A protein surface that mixes nonpolar side chains with charged groups poses a chemical problem: a binder must cover the former without leaving the latter stripped of water and unpaired. The surface here belongs to a Gfo/Idh/MocA family oxidoreductase from Lactobacillaceae, possibly a single domain of it, and the binder is a nanobody, numbered sequentially along its chain.

Target sequence: MKKIKIGLIGLGRIGKMHLQNLANLRDLFEVTAICDPYSAELVELAKQFNISYTTKDYRELLKRPDVEAVAIASATNTHAEIIMAAARAKKNIMCEKPIDTDVARIKEVLKVVAITT

Starting nanobody: QVQLQESGGGLVQAGGSLRLSCAASGRTGSFYAFGWFRKAPGKEREFVAAISWSSGSTYYADSVKGRFAFSRDNAKNTVYLQMNSLKPEDTAVYYCVALALHPVTSSYYLDRPYWGQGTQVTVSS

Predicted starting complex, target first:
């Protein structure tokens, strides 16, 4: 079965939980890249989970051809920005339970998708 | 996949009202949001309104605020745009857009946007 290649953005407490959950579902998913602008644990987590690519900048993660989808587990106020960047990079998007941001942010996401279609 | 069907467009005199509907069908678990955009001849496609699927909170372009009301019916996978006090400058093809969510384990897959075919609204003076 072909696994879905995931880039994970955000490695706070919730992001680490998702990393472990995705690693437990290796029949379905392969985490190929992880990203966090602040985590001192990036390299160690990459070694622990056998992940080949790390970055502090999610925009670099989005350039990778071995990332088919992104899982967004960063702070809620960053979700709309990252969703828009992922849409522009033509990546599929997985969100930790979508936490509705301000509807003004939803409007910005919709405006971006209108441009990319 | 998800298909969107708009309805409720037509010809109306200035000051009149129309109610647009957008019904979603096909495979989906839920939605993140719906939106309405409009395109008038010779103009760029313009944002009209957005609605959060989970909360029902709405946002409107300044040009329609106070005249249009966006609502949803979660049980029917349908959204509605009530358009009151219509003006000739509201004349356009109105497009519904949906950002669909599909559950995958403990997360959601946010699909690419789905667009309806559009419904014509014509407001005569």
């Amino acid at each position: 079965m072909k696994k879905i290649k995931i880039g994970l953005i955000g490695l706070g407490r919730i992001g680490k939980m998702h990393l472990q959950n995705l690693a437990n579902l290796r029949d379905l998913f392969e985490v190929t890249a992880i990203c966090d602008p602040y985590s001192a644990e990036l390299v160690e987590l990459a070694k622990q989970f056998n992940i080949s690519y790390t970055t502090k900048d999610y925009r670099e993660l989005l350039k990778r051809p071995d990332v088919e989808a992104v899982a967004i587990a960063s702070a809620t106020n960053t979700h709309a920005e990252i969703i828009m960047a992922a849409a522009r990079a033509k990546k599929n998007i997985m969100c930790e339970k979508p936490i509705d941001t301000d509807v003004a942010r939803i409007k910005e996401v919709l405006k971006v998708v209108a441009i990319t279609t | 996949q998800v298909q969107l069907q708009e309805s409720g467009g037509g010809l109306v005199q200035a000051g009149g009202s129309l109610r647009l509907s957008c019904a979603a069908s096909g495979r989906t678990g839920s939605f993140y949001a719906f939106g309405w955009f409009r395109k008038a001849p010779g103009k760029e496609r313009e944002f009209v309104a957005a609605i959060s699927w989970s909360s029902g909170s709405t946002y409107y372009a300044d040009s329609v605020k106070g005249r249009f009301a966006f609502s949803r019916d979660n049980a029917k996978n349908t959204v509605y745009l009530q358009m009151n006090s219509l003006k000739p400058e509201d004349t356009a093809v109105y497009y519904c857009v949906a950002l669909a969510l599909h559950p995958v384990t403990s997360s959601y897959y946010l699909d690419r946007p789905y667009w309806g075919q559009g419904t014509q609204v014509t407001v005569s003076s």

All structures and effects on binding are a structure prediction model's presumably reasonable estimates, and none has been measured. Each variant is compared with the baseline, the best design up to that point. The starting nanobody cannot be placed on the target with confidence.

The first variant, Y108F in CDR3, is predicted to leave binding essentially unchanged. The model finds no reliable placement with or without the hydroxyl, so there are no contacts to interpret, and Tyr108 stays.

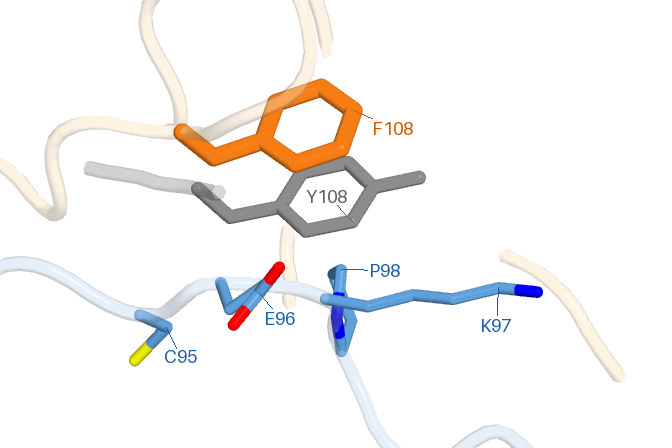
Y108F near target Cys95, Glu96, Lys97 and Pro98, with the old side chain gray, the new one orange and target residues blue. Only one of the repeated predictions is pictured each time, with dashes for its possible hydrogen bonds; the text counts only contacts that most of the models share.

D111L, also in CDR3, is predicted to strengthen binding greatly. The nanobody now has a defined position, in which Leu111 rests against the target's strand residue Ile93 and forms a main-chain hydrogen bond with it. Leucine plausibly suits this nonpolar neighbor, whereas burying aspartate would be costly. This variant becomes the baseline.

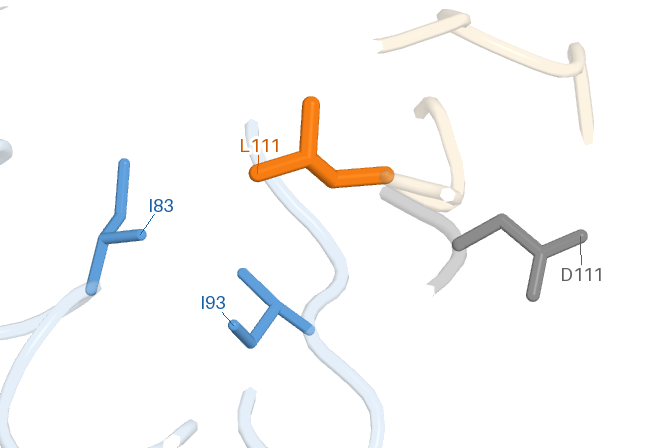
D111L with target Ile83 and Ile93.

With Y108R, the nanobody is predicted to bind worse. Tyr108 hydrogen-bonds to target His18 and lies against His18, Leu22 and Met94. Arginine keeps these interactions except the one with Leu22, while binder Ser57 and Thr105 lose target Val103 and Phe29, respectively. A flexible, charged chain probably fits these largely nonpolar surroundings less well than a ring, and the mutation is dropped.

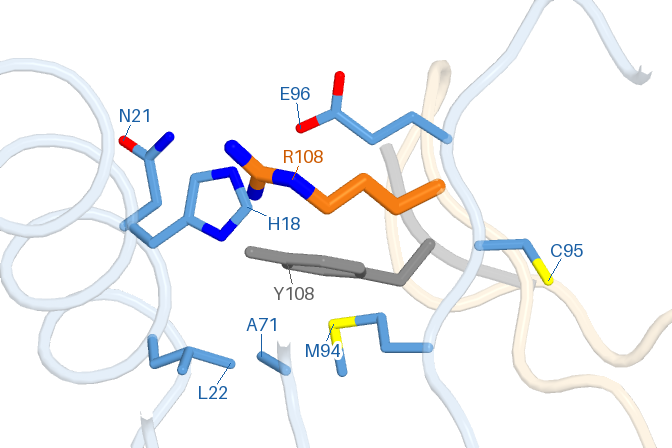
Y108R among target His18, Leu22, Met94 and their neighbors.

The CDR1 mutation G35I is predicted to weaken binding severely. Gly35 only grazes target Leu110, and with isoleucine the complex is no longer reliably placed. A branched side chain may crowd the target helix or the nanobody's own fold. Glycine is retained.

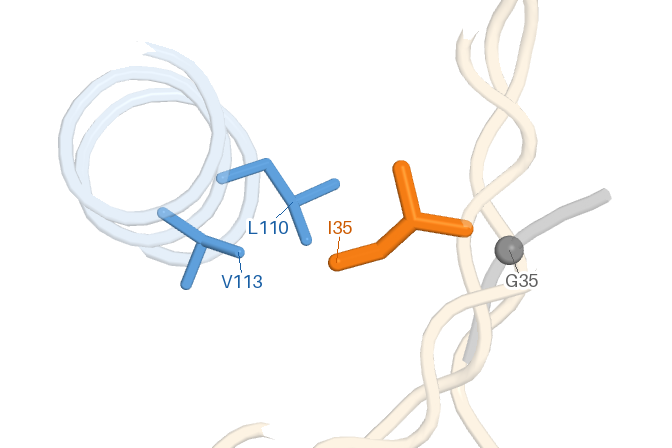
G35I with target Leu110 and Val113.

S107T, in CDR3, makes no appreciable difference to predicted binding. Ser107 brushes target Cys95, Glu96 and Lys97, whereas threonine leans on Glu96 and makes a backbone hydrogen bond with Lys97. The closer contact brings no evident benefit, and the baseline stands.

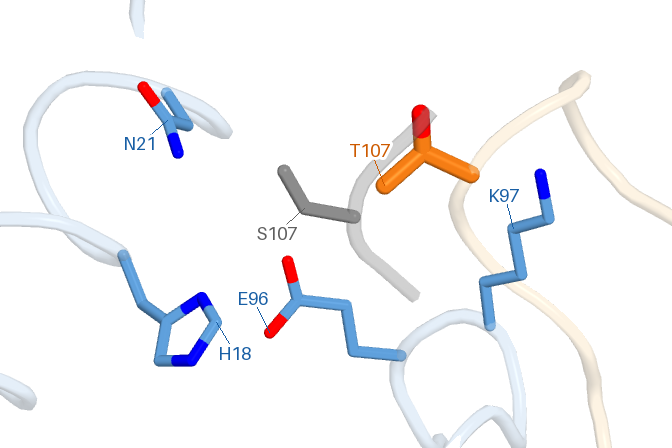
S107T near target His18, Asn21, Glu96 and Lys97.

Y109M is likewise predicted to bind about as well as the baseline. Methionine gives up this CDR3 tyrosine's contact with target Lys97 but preserves the main-chain hydrogen bond to Cys95, suggesting that the backbone matters more here than the ring. The mutation is not adopted.

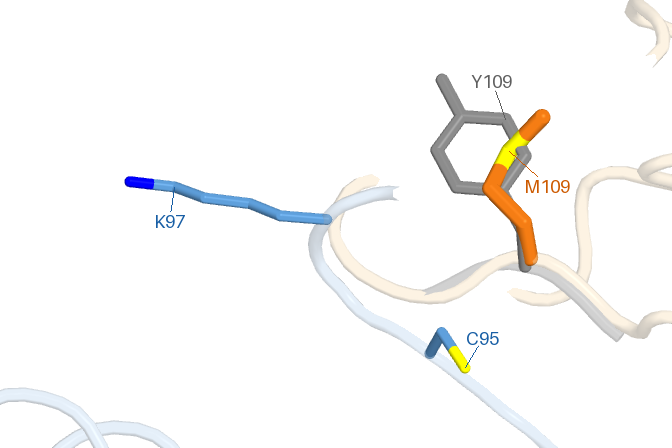
Y109M beside target Cys95 and Lys97.

In CDR2, Y59S is predicted to strengthen binding. Tyr59 lies across target Val103, Ala104 and Lys107, while serine touches only Val103, and binder Ala50 also loses contact with Lys107. These losses do not explain the gain, although removing a bulky ring might let the nanobody sit more comfortably on the helix. Ser59 joins the baseline.

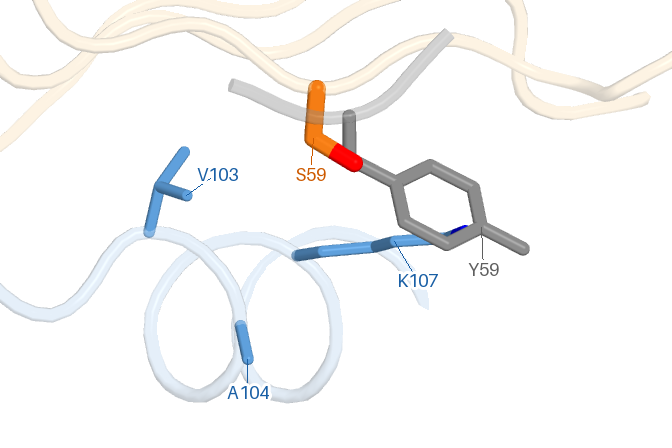
Y59S with target Val103, Ala104 and Lys107.

Nearby, S57T has a neutral predicted effect on binding. Threonine turns a glancing contact with target Val103 into a firmer one, but binder Leu99 parts from target Val113. The two changes may offset each other, and serine remains.

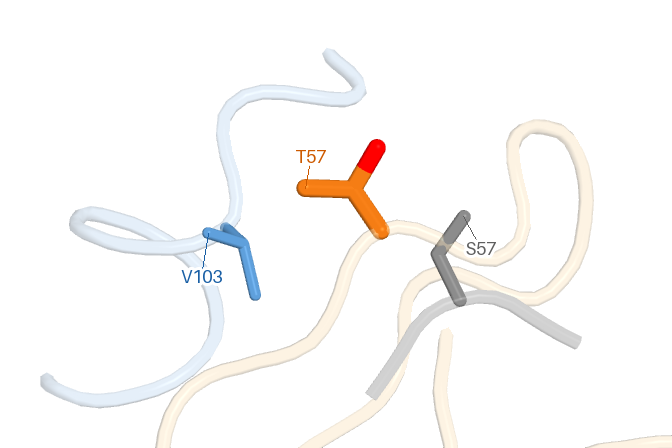
S57T beside target Val103.

S52I, again in CDR2, is predicted to bind worse. Serine skims target Thr101 and Ile106; isoleucine presses against Val103 and Ile106, while binder Ser59 loses Val103. Although its chemistry matches these partners, the larger side chain may displace its neighbors, and it is not kept.

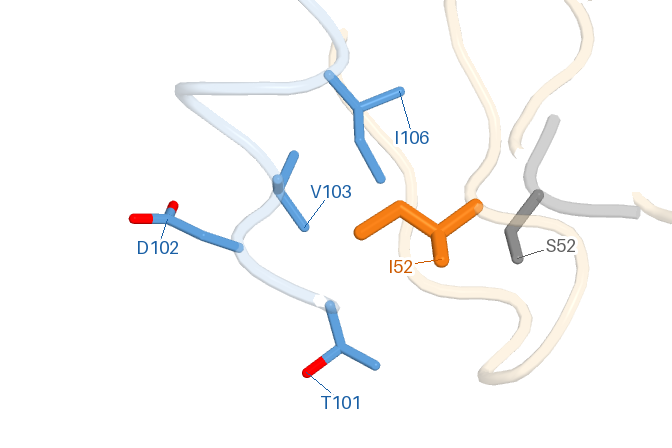
S52I with target Thr101, Asp102, Val103 and Ile106.

Y108F, now made on a baseline carrying Leu111 and Ser59, is predicted to strengthen binding. The ring gives up the hydrogen bond to target His18 and its contacts with Leu22 and Phe29. It stays against His18, Met94 and Glu96 and reaches the strand residues Ala71 and Cys95 and the loop residue Ala73. Without the hydroxyl, it presumably settles further into this nonpolar patch.

Elsewhere, binder Tyr32, Val104 and Pro113 gain target Val109, Met94 and Thr117, respectively, while binder Ser59 and Leu110 lose Val103 and Met94. Phe108 is carried forward. The contrast with the first variant suggests that this mutation helps only once the loop has a defined position.

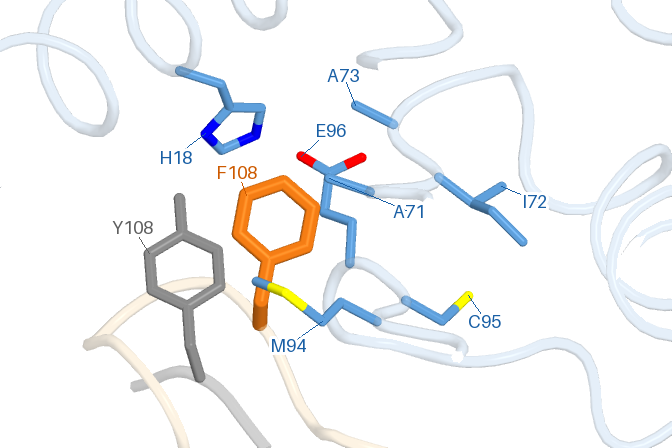
Y108F among target His18, Ala71, Ala73, Met94, Cys95 and Glu96.

Y109R leaves predicted binding about level. Like tyrosine, arginine lies along target Lys97 and keeps the backbone hydrogen bond to Cys95, though it brings like charges close together. As with methionine, the side chain seems secondary, and Tyr109 stays.

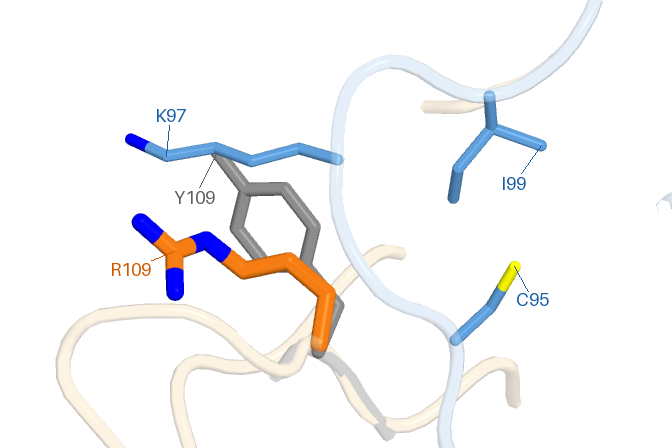
Y109R with target Cys95, Lys97 and Ile99.

For S106D in CDR3, the prediction is again little change in binding. The backbone hydrogen bond between Ser106 and target Lys97 disappears, and aspartate finds no lasting partner. That bond appears dispensable, but the baseline keeps serine.

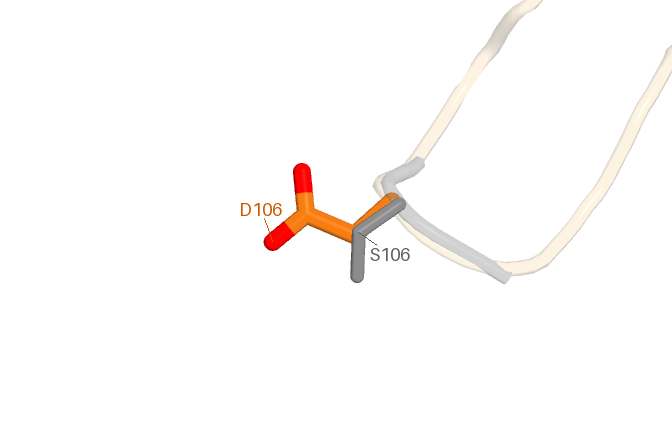
S106D, with no target residue close enough to be drawn.

S57D is predicted neither to strengthen nor to weaken binding appreciably. Aspartate touches target Val103 as serine does, while binder Pro113 loses target Thr117. Tolerance of a charge suggests that this position remains partly exposed to water. The baseline is unchanged.

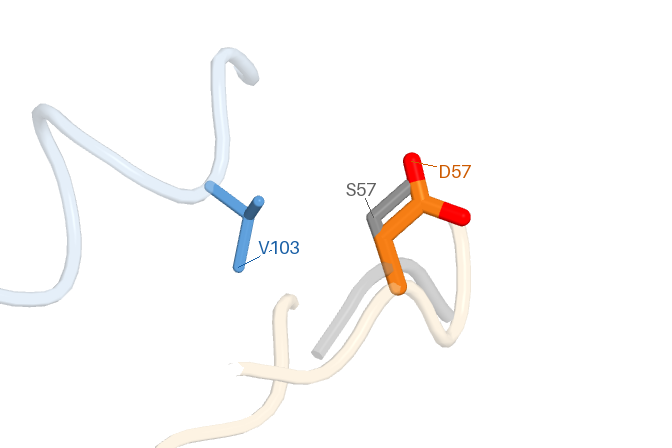
S57D beside target Val103.

The CDR3 variant P113F is predicted to bind better. Proline contacts target Val113 and Thr117, whereas phenylalanine keeps only Val113. Framework Arg45 gains a hydrogen bond to the backbone of target Ala114, while binder Tyr32 and Val104 lose Val109 and Met94. The benefit could come from the larger nonpolar surface or from releasing proline's constraint on the loop. Phe113 enters the baseline.

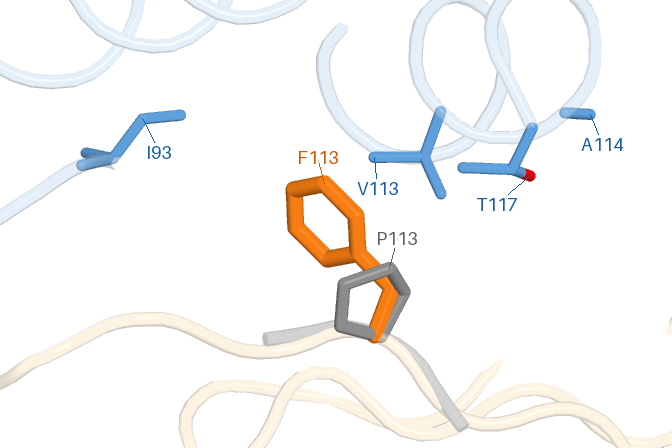
P113F with target Ile93, Val113, Ala114 and Thr117.

Repeated on this baseline, S57T is predicted to bind much the same. Serine and threonine both meet target Val103, so the extra methyl group apparently adds little, and Ser57 is retained.

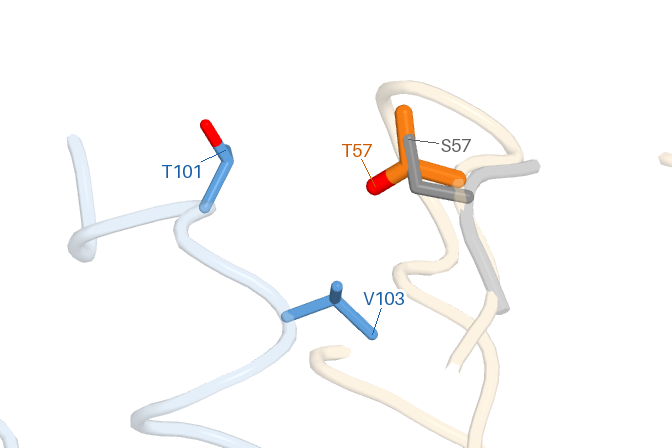
S57T near target Thr101 and Val103.

The best design therefore combines Y59S, Y108F, D111L and P113F. It has a confidently modelled interface and is predicted to bind far better than the starting nanobody.

Final sequence: QVQLQESGGGLVQAGGSLRLSCAASGRTGSFYAFGWFRKAPGKEREFVAAISWSSGSTSYADSVKGRFAFSRDNAKNTVYLQMNSLKPEDTAVYYCVALALHPVTSSFYLLRFYWGQGTQVTVSS

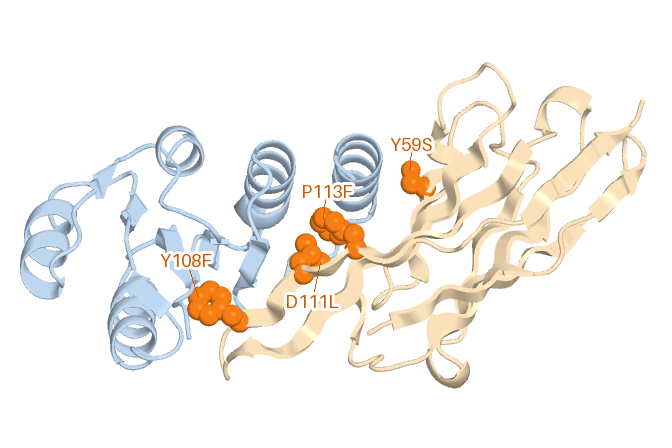
The final complex, with the target pale blue, the binder pale orange and side chains that differ from the start as orange spheres.

The predictions favor a binder whose CDR3 pairs with the target's backbone at Ile93, Cys95 and Lys97 and presents nonpolar side chains alongside. Leucine at binder position 111, against target Ile83 and Ile93, gives the largest predicted gain. Phenylalanine is preferred at 108, between target His18, Ala71 and Met94, and at 113, against target Val113.

The rest of the modelled interface centers on the neighboring target helix. Binder Tyr32 and Ala33 meet Ile106, Leu99 meets Leu110 and Val113, and framework Phe37, Phe47 and Trp115 together cover Lys107, Leu110, Lys111 and Ala114, although none of these binder residues is varied here. Binder positions 35, 52 and 59, which face this helix, favor small residues, while 57, 106, 107 and 109 tolerate the mutations tried without gain. The predictions argue against aspartate at 111, arginine at 108 and added bulk at 35 or 52, even where a hydrophobic partner lies within reach.